# Side-chain recognition between an antibody Fv and an ABM domain

The target is an ABM domain-containing protein from Pseudomonadota. Its site is largely helical and combines nonpolar side chains with acidic and other polar ones. The binder is an antibody Fv, numbered sequentially along each chain. All structures and binding outcomes here are computed, not measured.

Target: MPAKSFIAQLRTRPEKRADLIALQCELKQLVFTHEPDVLVYELFQSDQDPDLFQVIATFRDEAAYEKHMQIDFHDRLVPGILACVAEDMQLDFYQSLS

Starting design: VH: QVQLQESGPGLVKPSETLSLTCTVSGFSAKYAKKHWVRQAPGKGLEWLGVIKLNAKTNYNTPFTSRLTISVDTSKNQFSLKLSSVTAADTAVYYCAREFWFYFDHWGQGTLVTVSS VL: EIVLTQSPDFQSVTPKEKVTITCRASQSVLVFLHWYQQKPDQSPKLLIKHDSFLQSGIPSRFSGSGSGTDFTLTINSLEAEDAATYYCQQGIGGRATFGQGTKLEIK

Predicted starting complex, target first:
């Protein structure tokens, strides 16, 4: 089964920046604790714009991705994450070439 | 591309069971959050329920005793059964996909009439 | 249960005018309020998601605003094709509800 990857771009409202970081860090920690089939999960902040973030994730296969999208702590944390954004989250999928 | 299409009988007798199927393409019926919504003639939209991963369901409270939503992953379909129907159940029935708490894609809708 | 109440139920409007439709939630839905357009004999069509974010392919004359319990859909410079019924919807907590609808007709 081919690996499945995404890049999510998030732009926060300045007053919600700390909240986004805290929630995404909690989500990352739970991912590593409970989802062994998540191969990459990283949150990046732009060097040029402190309110611009990317989440980069790679899942072993489609099943791992779909489990991630519906696991209980994802459903618990994602509403707070999305309430921090100043614009619609951009979510794009990619194939790993190496 | 994401598509949903409802199918089933357009006429159901009172006290019988209304049964509809939604056939989906462009996504997996096994995983996505999948909903049924209905609209009585001249009335507003009424949410019926959702089926999620591992066939977990949540039903709108008035329907909990009569409603069953199920999935057939081999056919990429999910289904609605509503038992003990009356004329009040006459409506257009829609299936819809949820993405991030909103419905991004809807079926075309199918009219079901409950009549003797 | 979260109840959504729209206002007005009906409005007769003139082309090129600004139209405002409101949706009030019985308890906070944060920013998770969505707007749909429905024309006769058609499925609902998503216009605005998460309060203010325009769905791809929707004209920029549509906009949304609000948070918590009070939300507004605005149509700037109404066009004849905008005659339809409009619904707000929320889906937090694994249950969805819709407002009762607002019908817009052209004068």
């Amino acid at each position: 089964m081919p690996a499945k990857s995404f890049i999510a771009q998030l732009r926060t409202r300045p007053e919600k920046r700390a909240d986004l970081i805290a929630l995404q860090c909690e989500l990352k920690q739970l991912v590593f604790t409970h989802e062994p089939d998540v191969l990459v999960y990283e949150l990046f902040q732009s060097d040029q714009d402190p309110d611009l973030f990317q989440v980069i994730a790679t899942f072993r296969d489609e099943a791992a991705y779909e489990k991630h999208m519906q696991i209980d702590f994802h459903d618990r944390l994602v509403p707070g994450i999305l309430a921090c954004v100043a614009e619609d989250m951009q979510l794009d999928f990619y194939q790993s070439l190496s | 591309q994401v598509q949903l299409q409802e199918s089933g009988p357009g006429l159901v007798k009172p006290s019988e069971t209304l049964s509809l199927t939604c056939t989906v393409s462009g996504f997996s019926a096994k995983y996505a959050k999948k909903h049924w919504v209905r609209q009585a003639p001249g009335k507003g939209l009424e949410w019926l329920g959702v089926i999620k991963l591992n066939a977990k369901t949540n039903y709108n409270t008035p329907f909990t005793s009569r409603l069953t939503i199920s999935v057939d992953t081999s056919k990429n379909q999910f289904s609605l059964k509503l038992s003990s129907v009356t004329a009040a159940d006459t409506a257009v029935y829609y299936c819809a996909r949820e993405f991030w708490f909103y419905f991004d894609h809807w079926g075309q809708g199918t009219l079901v009439t409950v009549s003797s | 249960e979260i109840v959504l109440t729209q206002s007005p139920d009906f409005q007769s409007v003139t082309p090129k005018e600004k139209v405002t439709i409101t949706c009030r939630a019985s308890q906070s839905v944060l920013v998770f309020l969505h707007w749909y357009q429905q024309k006769p004999d058609q499925s609902p069509k998503l216009l605005i998601k998460h309060d203010s974010f325009l769905q791809s392919g929707i004209p920029s004359r549509f906009s949304g605003s609000g948070s918590g319990t009070d939300f507004t859909l605005t149509i700037n410079s109404l066009e004849a094709e905008d005659a339809a019924t409009y619904y707000c919807q929320q889906g937090i907590g694994g249950r969805a509800t819709f407002g009762q609808g607002t019908k817009l007709e052209i004068k």

Binder residues are labelled heavy or light; unlabelled residues belong to the target. The site spans helical residues between E62 and A83 and a loop from V85 to M89. Each trial is compared with the reference, the best design so far, initially the starting design.

## 1. Heavy Y31N/F101L

Heavy Y31N/F101L leaves the predicted hold on the target far looser. In the reference, heavy Y31 in CDR-H1 lies against A63 and E66 and makes a backbone hydrogen bond to Q70, while heavy F101 in CDR-H3 rests on P79. The variant cannot be placed reliably. Lost aromatic surface is a plausible cause, but neither replacement is isolated, and neither is kept.

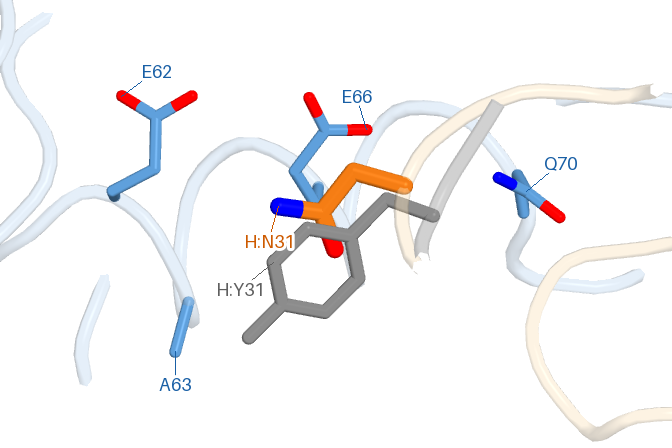
Heavy Y31N overlaid on the reference pose near E62, A63, E66 and Q70, with the old side chain gray, the new orange and target residues blue. Dashes in these pictures mark polar contacts in a single prediction; the description keeps to bonds found in a majority of the models.

## 2. Heavy K33N and light F53Y

According to the model, heavy K33N with light F53Y greatly decreases binding. Heavy K33 ordinarily touches Q70 and forms a salt bridge with D75, which neutral asparagine cannot reproduce. Light F53 in CDR-L2 covers the loop from V85 to D88, where tyrosine would add a hydroxyl. No dependable pose emerges, and either replacement could be responsible. The reference stands.

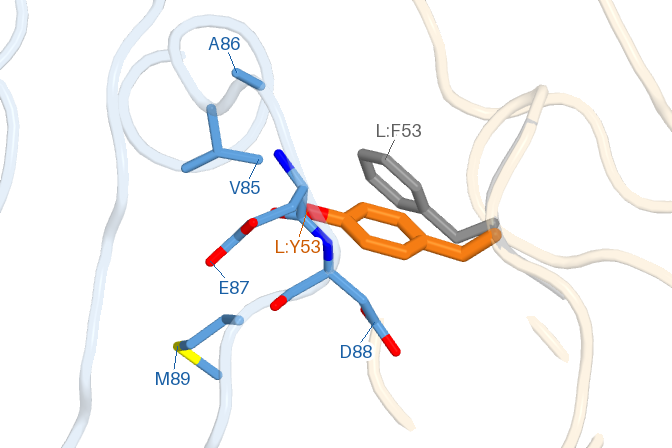
Light F53Y overlaid on the reference pose beside V85 through M89.

## 3. Heavy Y31K/K52L

For heavy Y31K/K52L, predicted affinity is sharply down, and the pair is dropped. The ring against A63 and E66 is removed, as is the CDR-H2 lysine that grazes Q70. A new positive charge near E66 might seem complementary, but the variant has no settled pose to support such a pairing.

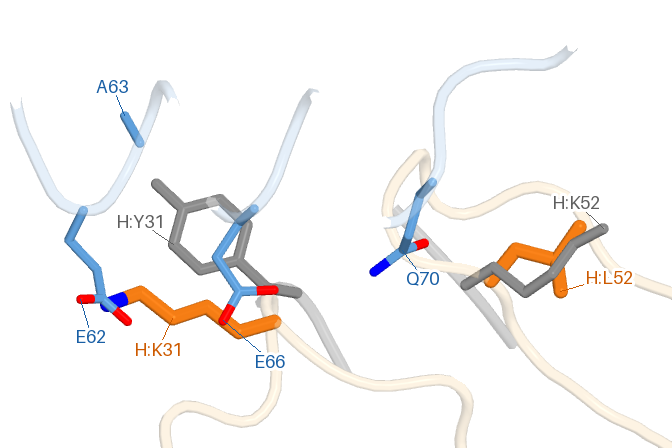
Heavy Y31K/K52L overlaid on the reference pose near E62, A63, E66 and Q70.

## 4. Light F32Y

What light F32Y does is greatly reduce predicted binding. Light F32 in CDR-L1 sits against nonpolar P79 and L82, whereas the variant's placement is uncertain. Since only a hydroxyl is added, the likely cost is crowding or burial of a polar group. The reference is retained.

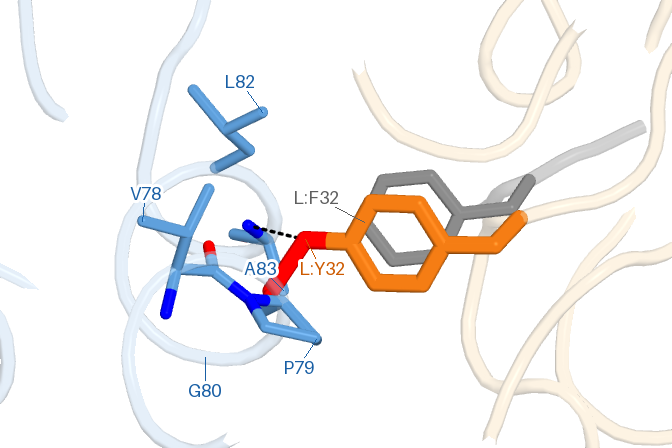
Light F32Y with V78, P79, G80, L82 and A83.

## 5. Heavy F101I

Heavy F101I leaves the modelled hold about as it was and is not adopted. Isoleucine meets P79 as phenylalanine does, suggesting that this contact needs nonpolar surface more than aromaticity.

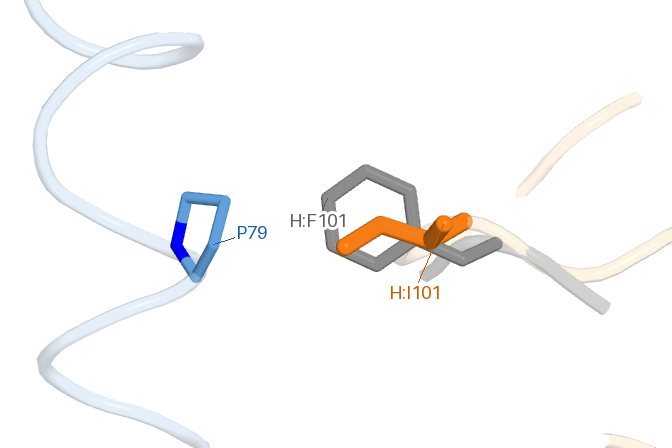
Heavy F101I beside P79.

## 6. Heavy Y31F and light V31D

In the model, heavy Y31F with light V31D decreases binding, so the reference stays. The heavy-chain ring near A63 and E66 loses its hydroxyl, and the light-chain valine against A83 becomes charged. Aspartate may be a poor neighbour for alanine, but the variant lacks a reliable pose and the effects cannot be separated.

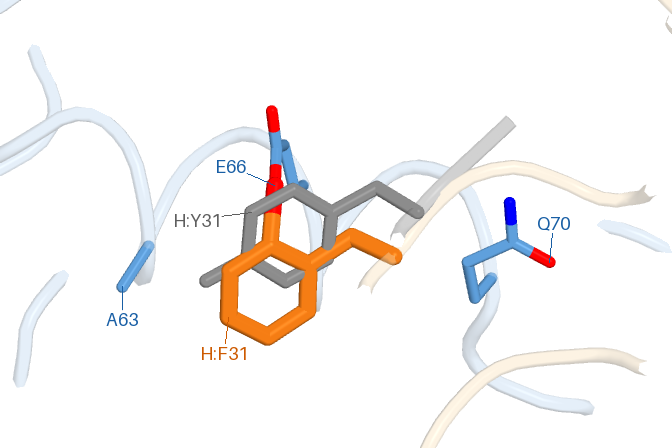
Heavy Y31F with A63, E66 and Q70.

## 7. Heavy L53E/F101L

With heavy L53E/F101L, predicted affinity is essentially flat, and neither replacement is kept. Heavy L53 in CDR-H2 touches Q70 and makes a backbone hydrogen bond to it; glutamate only skims K67 and Q70. The bond from heavy Y31 to Q70 also disappears, so these bonds appear dispensable here. Heavy L101 still meets P79, and its tolerance points toward heavy Y31N as the likelier liability in trial 1.

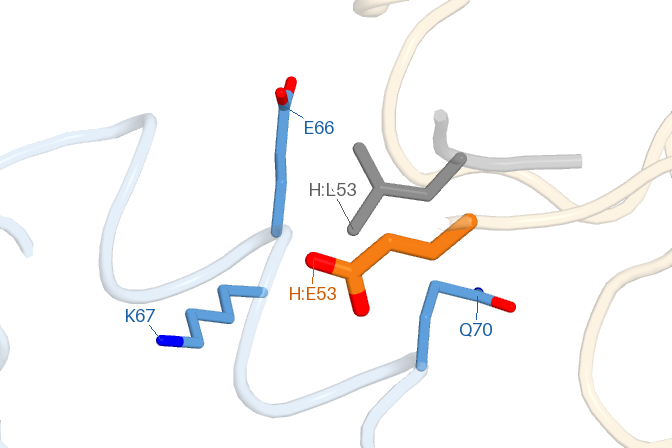
Heavy L53E with E66, K67 and Q70.

## 8. Heavy A32E/W100M

The effect of heavy A32E/W100M is to reduce predicted binding. Heavy W100 in CDR-H3 spans M69, H74, V78, L82 and M89, a broad patch that methionine may fill less well. Heavy A32 merely brushes Q70, and glutamate would add charge near an acidic surface. Both explanations are tentative because the variant's pose is unresolved. The pair is discarded.

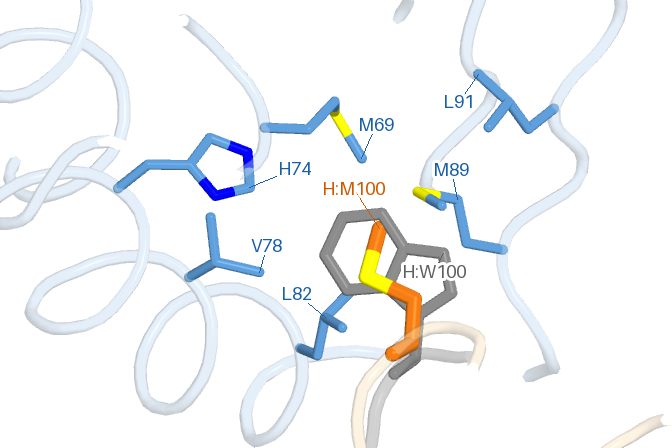
Heavy W100M among M69, H74, V78, L82, M89 and L91.

## 9. Heavy K30N and light I92Y

Heavy K30N with light I92Y leaves the predicted hold tighter, and the variant becomes the reference. Light I92 in CDR-L3 has no lasting target contact, whereas tyrosine reaches P79. Heavy Y31 also gains contact with E62. Heavy position 30 makes no steady contact before or after. Aromatic rings pair well with proline, making the tyrosine the likelier contributor, although it is not tested alone.

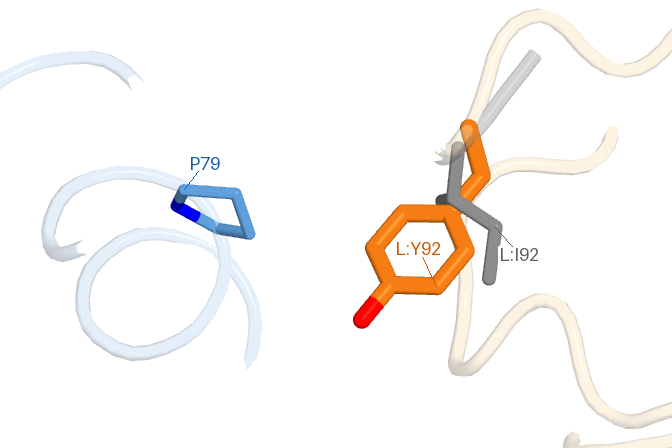
Light I92Y beside P79.

## 10. Heavy Y31A

According to the model, heavy Y31A decreases binding, and tyrosine stays. Its ring covers E62, A63 and E66, while alanine scarcely reaches the glutamates. Nearby, heavy L53 gains contact with E66 and heavy N54 touches and hydrogen-bonds to Q70, but Q70 loses its contact with heavy K33 and its backbone bond with heavy L53. The rearrangement apparently fails to compensate for the ring.

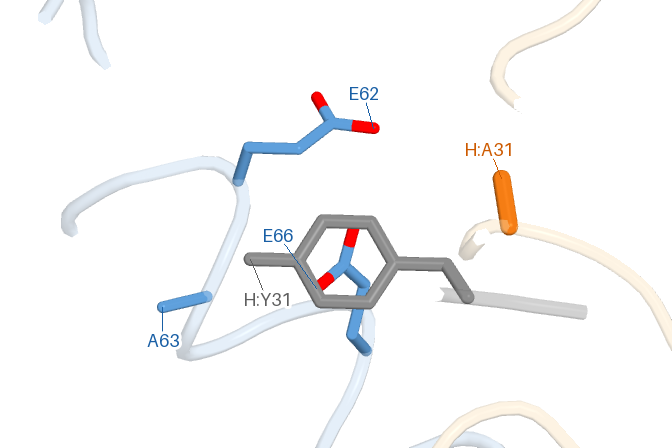
Heavy Y31A with E62, A63 and E66.

## 11. Light F32L

For light F32L, predicted affinity is sharply up, and the replacement is carried forward. Leucine keeps P79 but gives up L82. Meanwhile heavy F101 gains V78 and L82, and light L30 reaches P79, although heavy W100 loses L82 and heavy L53 no longer rests against Q70. The smaller side chain probably lets neighbouring residues settle more closely around this helix.

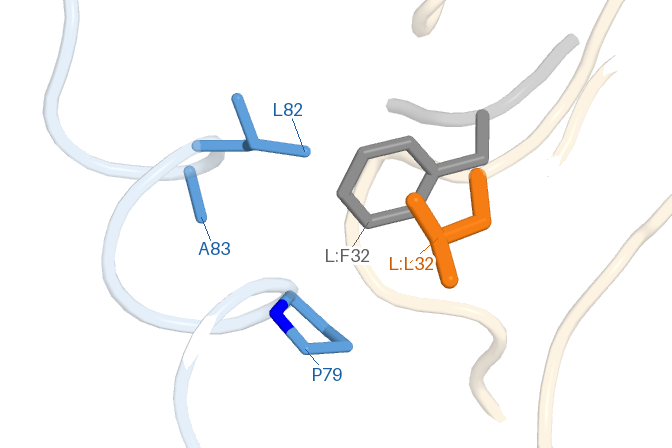
Light F32L with P79, L82 and A83.

## 12. Heavy A29V/Y31A

What heavy A29V/Y31A does, in essence, is leave predicted binding as it was, so the reference holds. Heavy position 29 makes no lasting contact in either form, and heavy A31 retains only E66. Heavy A32 loses its backbone hydrogen bond to E66. However, heavy N30 gains one to Q70, heavy K52 forms a salt bridge with D75, and heavy L53 again rests against Q70. These gains may offset the missing ring, whose importance seems to depend on its surroundings.

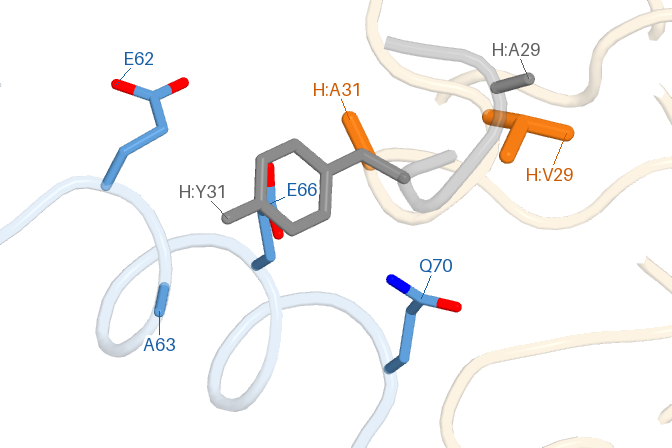
Heavy A29V/Y31A with E62, A63, E66 and Q70.

## 13. Heavy N54G

Heavy N54G leaves the computed hold much the same and is not retained. Neither residue at this CDR-H2 position engages the target steadily, consistent with little effect from removing the side chain.

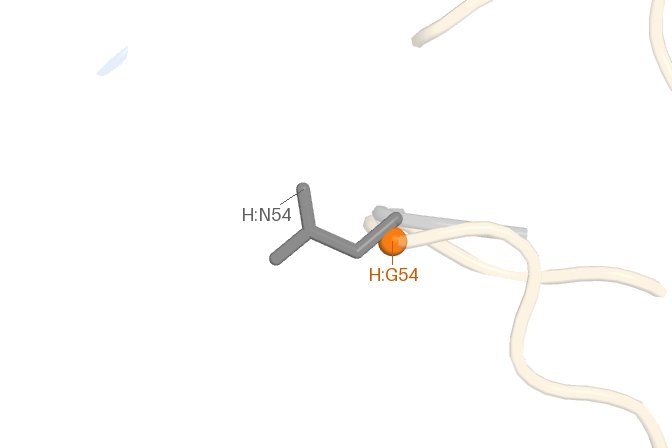
Heavy N54G, with no target residue near enough to draw.

## 14. Heavy A32V and light Y92G

The model indicates that heavy A32V with light Y92G decreases binding. Heavy A32 makes a backbone hydrogen bond to E66, whereas valine only grazes E66 and Q70. Glycine removes the light-chain ring from P79. Either loss could explain the decline, and neither replacement is kept.

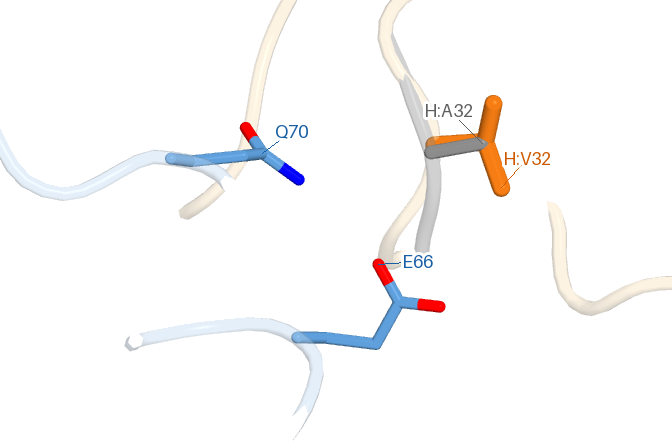
Heavy A32V with E66 and Q70.

## 15. Light L32M

With light L32M, predicted affinity is about level, and leucine remains. Methionine keeps P79 and adds L82, but heavy F101 loses L82 in turn. The exchange suggests that these side chains compete for the same nonpolar surface.

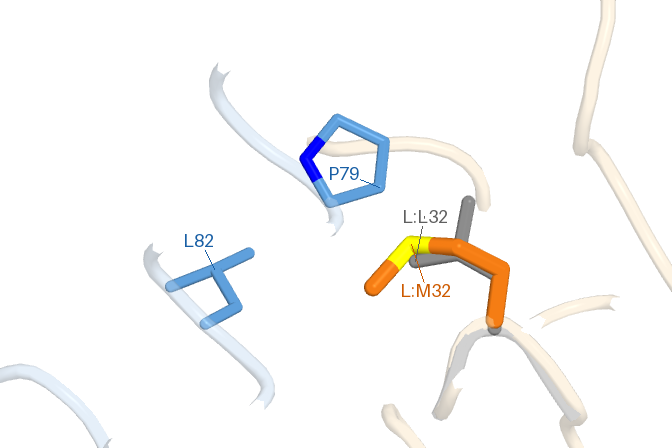
Light L32M with P79 and L82.

## The best design and what the target favors

The best design carries heavy K30N and light F32L/I92Y, and is predicted to bind far better than the start.

Final design: VH: QVQLQESGPGLVKPSETLSLTCTVSGFSANYAKKHWVRQAPGKGLEWLGVIKLNAKTNYNTPFTSRLTISVDTSKNQFSLKLSSVTAADTAVYYCAREFWFYFDHWGQGTLVTVSS VL: EIVLTQSPDFQSVTPKEKVTITCRASQSVLVLLHWYQQKPDQSPKLLIKHDSFLQSGIPSRFSGSGSGTDFTLTINSLEAEDAATYYCQQGYGGRATFGQGTKLEIK

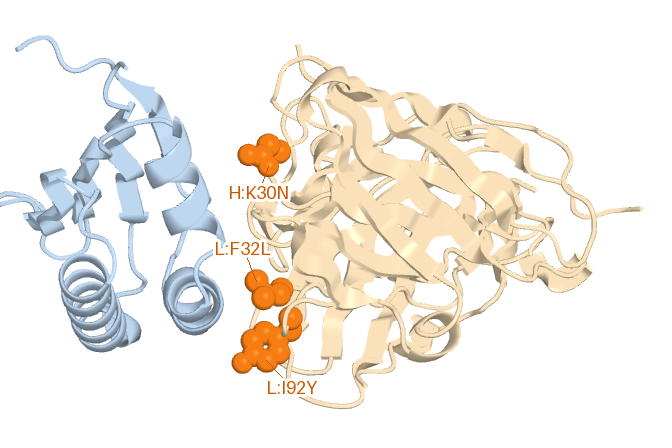
The final complex, with the target pale blue, the binder pale orange and side chains that differ from the start as orange spheres.

The predictions favor a nonpolar enclosure around P79, built from light L30, L32 and Y92 and heavy F101. Light position 32 does best with leucine or methionine, much less well with phenylalanine, and worst with tyrosine. Heavy position 101 tolerates aliphatic side chains, at least in the starting background. Alongside, the model favors keeping the broad ring of heavy W100 against M69, H74, V78, M89 and L91.

Around this core, the favored design places light F53 on the target loop and pairs heavy K33 with D75 and light K49 with D88, though their individual contributions are untested. Tyrosine is the safest predicted choice at heavy position 31, beside a small heavy A32. The predictions argue against adding bulk or polarity at light position 32, and for caution in removing interface rings or salt bridges without compensating contacts.